Nanobody design against a Haloferacales ArsR family regulator

The nanobody covered a surface of this ArsR family transcriptional regulator made of an acidic helical face, which also exposes leucine and tyrosine side chains, and neighboring strands bearing more tyrosines. All structures and binding outcomes here were predicted computationally, and none was measured.

Target sequence: MSNPTTAQSDIGESLGHTLKDPAQSGILSVLIREAGYELNPSRICKQAGLDLETFYENIDELEESGLVQYTYIVGNGPVYEVDRSNLSSAIEALA

Starting nanobody: EVQLVESGGGLVQPGGSLRLSCTASGMYLRNRAAGWYRQAPGNQRELAATIGPDGELNYADSVKGRFTISRDKNTVYLQMNSLKPEDTAVYYCHLILYYDASTSVDYWGQGTQVTVSS

Predicted starting complex, target first:
Amino acid sequence: MSNPTTAQSDIGESLGHTLKDPAQSGILSVLIREAGYELNPSRICKQAGLDLETFYENIDELEESGLVQYTYIVGNGPVYEVDRSNLSSAIEALA
Amino acid sequence: EVQLVESGGGLVQPGGSLRLSCTASGMYLRNRAAGWYRQAPGNQRELAATIGPDGELNYADSVKGRFTISRDKNTVYLQMNSLKPEDTAVYYCHLILYYDASTSVDYWGQGTQVTVSS
């Protein structure tokens, strides 16, 4: 259940910004398309066509917006995935 | 290209304190493996303090209880208290960007001098 008093960042505006940025939309697309896999920077960069520095420069805004979340997994390294609840809320806010 | 910038070094008396800061161009330092290494003249560069992607801390035995590593969104800090002449060294900021668990790229700053003397 989304909280109507949640941060002023407005997740819908964040998604709108992300969709206009080629690197961020590429990352988000990979995370959605490949949901269910443990997606580390190596796999994301390969599929989104990004170098490592560009990935790290862009993943920060996605994490800060709440659309993407981070976990470290032994044997795989840092792993990223969409926050399903926040993505749903963002889509509803854009509608 | 990632560039690390250190600041906060200087000359201080024994027992004094200094706070080092490190920023990276074009990216945040939270959720990254980062830290501080130091090198005294004639010695090899050695770990002083590190913070892992999940916040795991590691300190050299020689600084435990006196140094504290921390970070905010853009900056990694080293608070150095109760400084001793043995802490005199160039302090280097270190950043690791991971592709995966075993493959990474390291970045080093140019270093900031810390001198502890009467």

Residues are numbered sequentially along each chain, not by an antibody scheme. Each variant was compared with its parent, the best design up to that point.

1. D54N removed a negative charge from CDR2, where the aspartate lay against target Y72. The model indicated that this binder would likely bind the target better. The asparagine kept the same contact, so the gain may reflect a neutral amide being easier to place against an aromatic ring on an acidic target. N54 was carried forward.

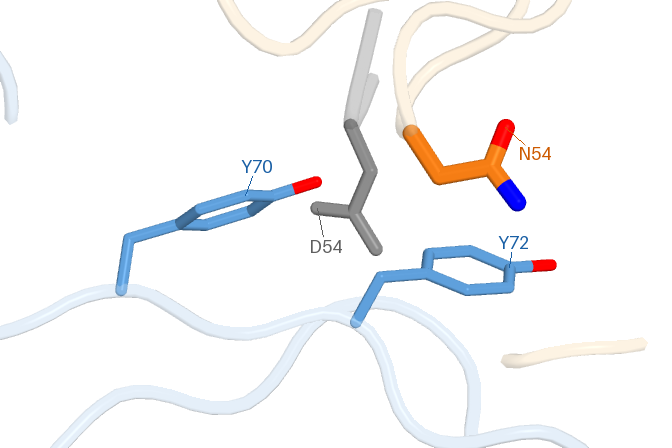
D54N beside target Y70 and Y72, with the old side chain gray, the new one orange and target residues blue. In every panel, a dashed line is a polar contact in that particular model; a bond that most other predictions lack is treated as absent in the text.

2. Y99L replaced a CDR3 tyrosine that rested on target S42 and L52 and shared a backbone-to-backbone hydrogen bond with S42. When it was modeled, the complex was destabilized. Leucine kept those contacts, but binder P53 lost its backbone hydrogen bond to target Y70, while binder Y98 reached target Y72. The broader ring may have seated the loop better.

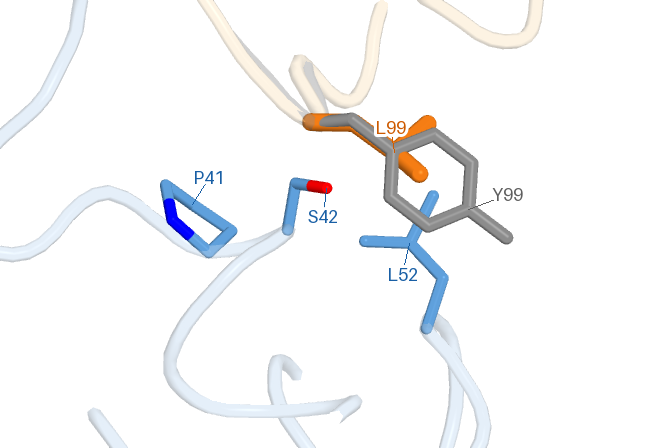
Y99L with target P41, S42 and L52.

3. Y98R altered the adjacent CDR3 tyrosine, which lay on target P78 and hydrogen-bonded through its backbone to target Y56. The variant was predicted to grip less firmly than the parent. Arginine kept the bond and spread across target N76, G77 and P78. Despite other new contacts, CDR2 lost its hold on target Y70 and Y72, and binder N31 traded a hydrogen bond to target E63 for one to Y70. A flat ring probably suited the proline better than a long, charged chain.

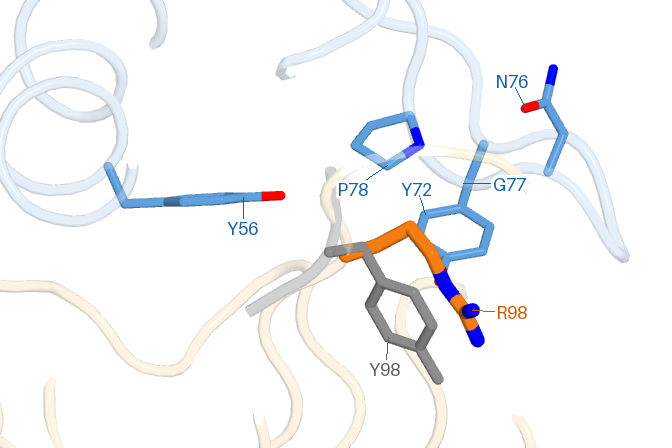
Y98R with target Y56, Y72, N76, G77 and P78.

4. P53I changed the CDR2 proline that sat against target Y72 and made a backbone hydrogen bond to target Y70. Per the model, it probably impaired recognition. Isoleucine touched target Y70, Y72 and P78 but lacked the bond, suggesting that the backbone shape set by proline mattered more than added hydrophobic contact.

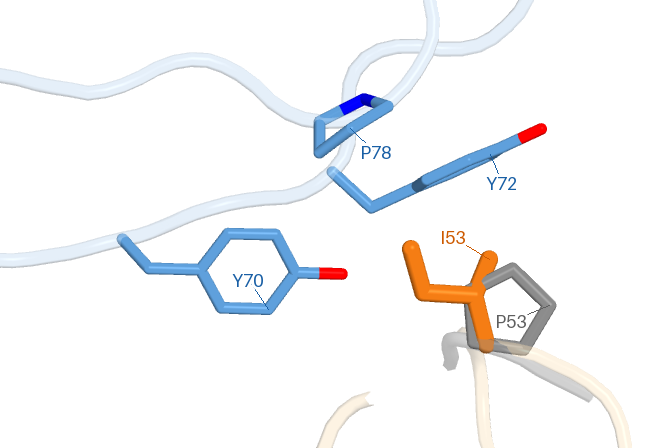
P53I with target Y70, Y72 and P78.

5. R32M replaced a CDR1 arginine that lay along target Y56 and formed a salt bridge with target D60. This binder was expected to bind worse. Methionine still touched Y56, and binder R30 took over the salt bridge, but binder Y28 lost its backbone hydrogen bond to D60. The rearranged loop apparently did not fully compensate in this variant.

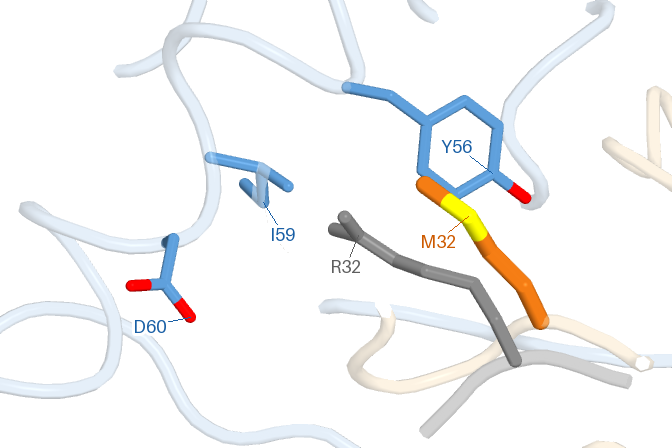
R32M with target Y56, I59 and D60.

6. L97F enlarged a CDR3 leucine that nestled against target L52 and Y56. In the model, the complex was strongly destabilized. No reliable binding arrangement emerged, so there were no contacts to interpret, but the rigid ring may have been too bulky for the site.

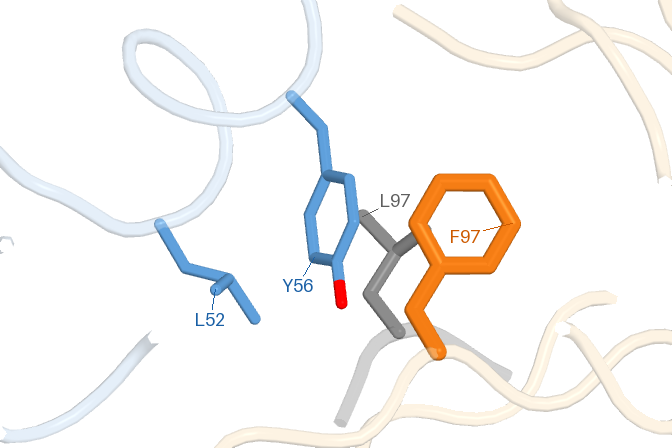
L97F with target L52 and Y56.

7. R32T put a short, polar residue in place of the arginine that contacted target Y56 and D60. Its predicted grip was about as firm as the parent's, and R32 was retained. Threonine touched Y56, and binder Y28 again lost its bond to D60. Binder R30 bridged to D60, as with methionine, but now also lay against target D60 and E63, which may have made it a better stand-in.

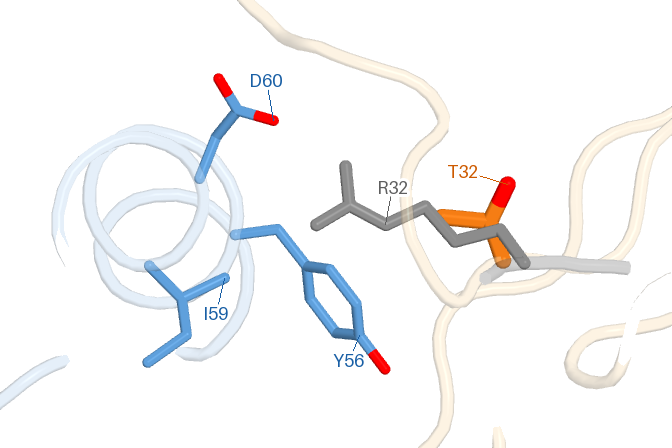
R32T with target Y56, I59 and D60.

8. V105F enlarged a CDR3 valine that touched target L52. Per the model, recognition was probably left intact. Phenylalanine also rested on L52, so this position seemed to have room to spare. Binder Y98 gained contact with target Y72, while the M27, R30 and P53 contacts with target E57, E64 and Y70, respectively, were lost. The parent kept V105.

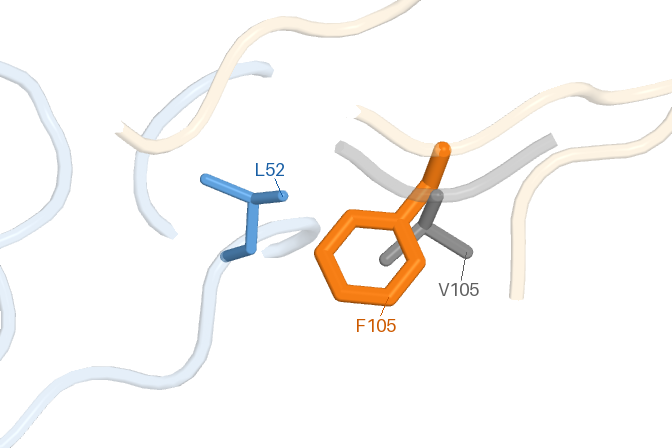
V105F with target L52.

9. Y98F removed the hydroxyl from the CDR3 ring that lay on target P78, at the position whose backbone bonded to target Y56. The binder was predicted to bind about the same, and the mutation was not adopted. Both contacts survived. Together with Y98R, this suggested that the ring mattered and the hydroxyl was dispensable.

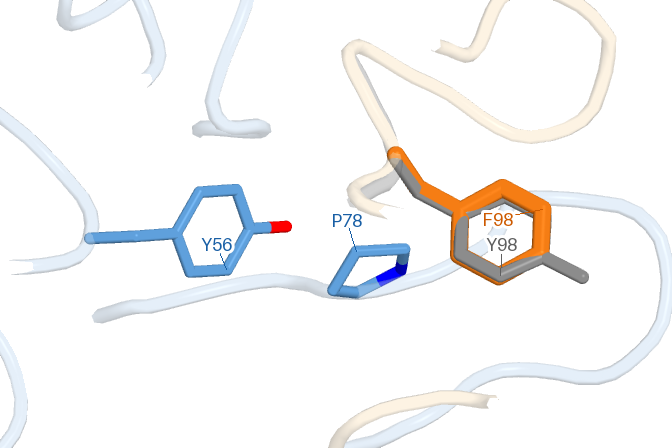
Y98F with target Y56 and P78.

10. Y28K placed a positive charge in CDR1, where tyrosine touched target D60 and hydrogen-bonded to it through the backbone. The modeled complex was destabilized. Lysine kept both contacts and formed no salt bridge despite the nearby acids. The contacts did not explain the decline.

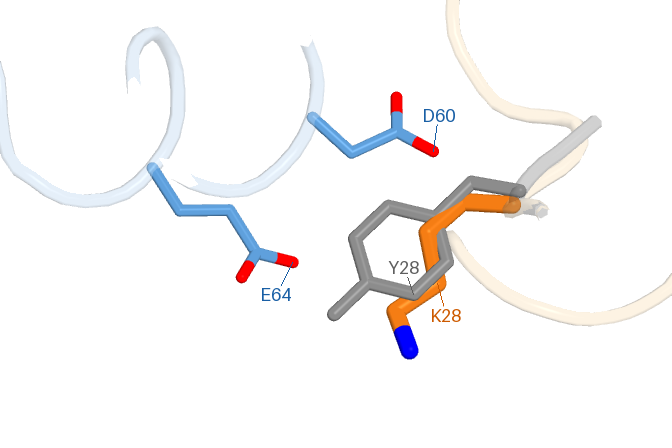
Y28K with target D60 and E64.

11. A33G removed a methyl group from a CDR1 residue with no consistent target contact. It yielded a binder predicted to grip more firmly than the parent. Glycine made no consistent contact either, so the effect was presumably indirect, perhaps giving the backbone more freedom next to binder R32. G33 joined N54 in the parent.

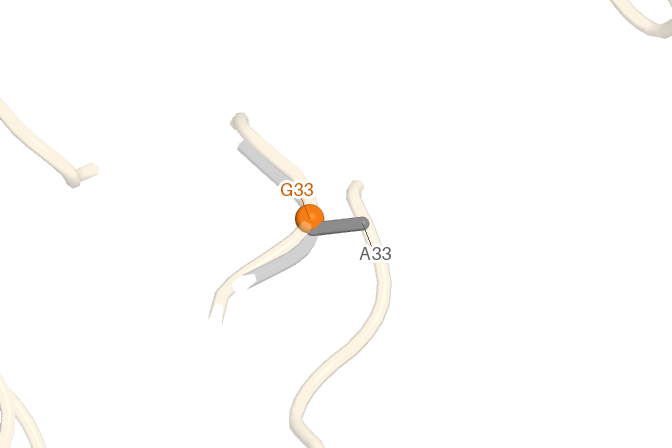
A33G, with no target residue close enough to be drawn.

12. S102Y added an aromatic ring at a CDR3 position that had no lasting contact with the target. Per the model, recognition was probably unchanged. Tyrosine only grazed target G75, and binder E1 sat near the like-charged target E53. The ring seemingly found little to rest on, and S102 stayed.

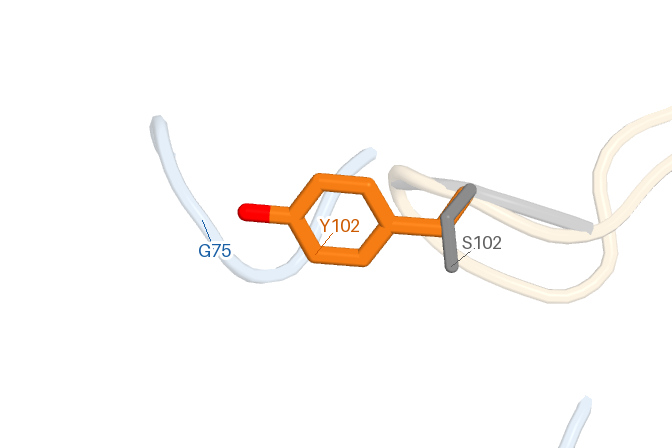
S102Y with target G75.

13. R32I put a branched hydrophobic residue in place of the arginine, which in this parent lay on target Y56, hydrogen-bonded to its backbone and bridged to target D60. The variant was expected to bind far worse. Of these contacts, only the packing on Y56 remained. Binder Y28 also lost its bond to D60, and a new hydrogen bond from binder N31 to target Y80 did not offset the losses. Unlike in the methionine and threonine variants, which still had A33, R30 gained no bridge to D60, possibly explaining the larger drop.

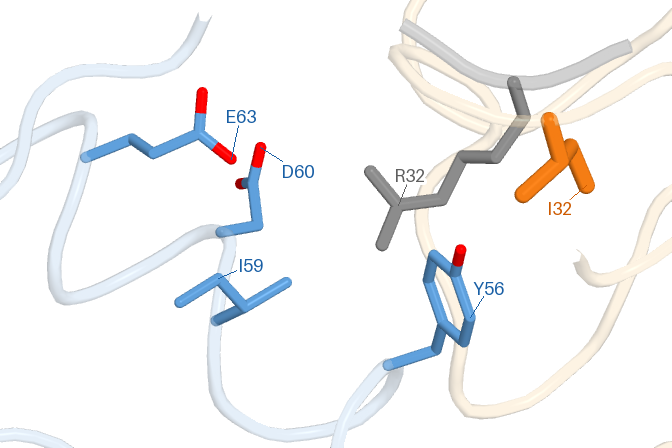
R32I with target Y56, I59, D60 and E63.

14. R32Y exchanged the same arginine, with its links to target Y56 and D60, for an aromatic residue. When it was modeled, the complex was severely destabilized. The model could not place the binder with confidence. Tyrosine could not supply a salt bridge, and its bulk may also have prevented the loop from compensating.

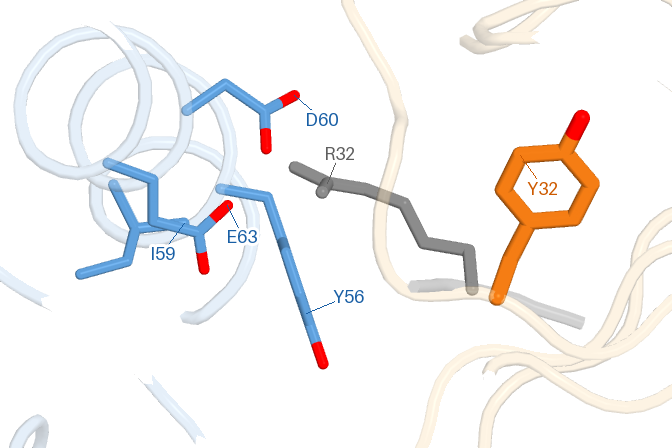
R32Y with target Y56, I59, D60 and E63.

15. Y28G removed the CDR1 side chain that touched target D60, at the position whose backbone also bonded to D60. The predicted grip was firmer than the parent's. Glycine kept the hydrogen bond without the packing, and binder D100 gained contact with target N40. Since lysine had fared worse, the position probably served through its backbone, which may have settled more easily without a large side chain. G28 was carried forward.

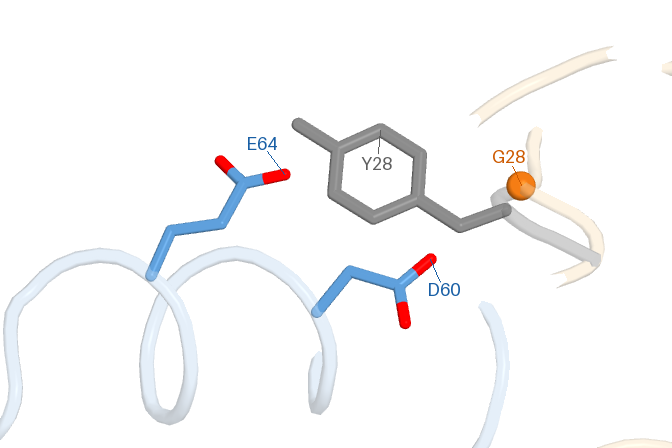
Y28G with target D60 and E64.

16. R30H replaced a CDR1 arginine that formed a salt bridge with target E64. Per the model, recognition probably remained about the same. Histidine lay against target D60 instead, and binder D100 left target N40. The bridge appeared dispensable, perhaps because framework K73 could also pair with E64. The parent kept R30.

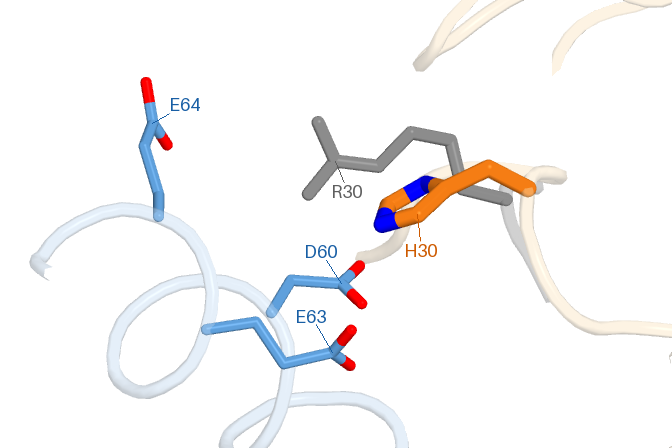
R30H with target D60, E63 and E64.

The best design combined D54N, A33G and Y28G. Its interface was modeled with confidence, and it was predicted to bind far better than the starting nanobody.

Final nanobody: EVQLVESGGGLVQPGGSLRLSCTASGMGLRNRGAGWYRQAPGNQRELAATIGPNGELNYADSVKGRFTISRDKNTVYLQMNSLKPEDTAVYYCHLILYYDASTSVDYWGQGTQVTVSS

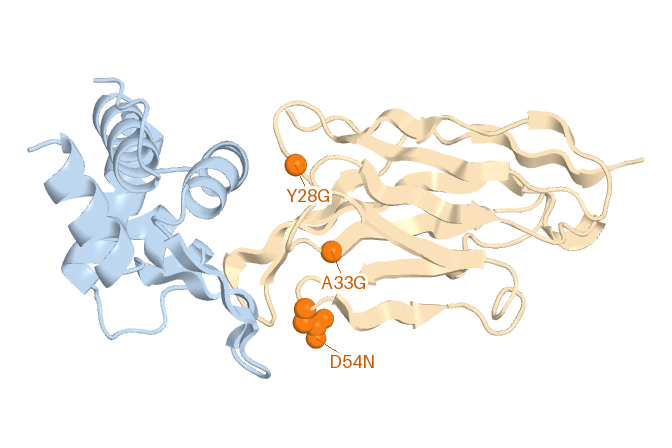
The whole final complex, with the target pale blue, the binder pale orange and side chains that differ from the start as orange spheres.

Overall, the predictions favored a binder that met target L52 and Y56 with leucine at 97, S42 and L52 with tyrosine at 99, and P78 with an aromatic ring at 98. Against target Y70 and Y72, they favored proline at 53 and a neutral amide at 54. On the acidic helix, they favored arginine at 32 to link Y56 and D60, with glycine at 28 and 33. Threonine at 32 was tolerated in a parent with A33, where R30 covered D60.

Binder positions 30, 102 and 105 accepted the substitutions tried without benefit. The predictions argued most strongly against phenylalanine at 97 and isoleucine or tyrosine at 32, and also against methionine at 32, isoleucine at 53 and leucine at 99. Although the target was acidic, they also disfavored adding positive charge at 28 or 98.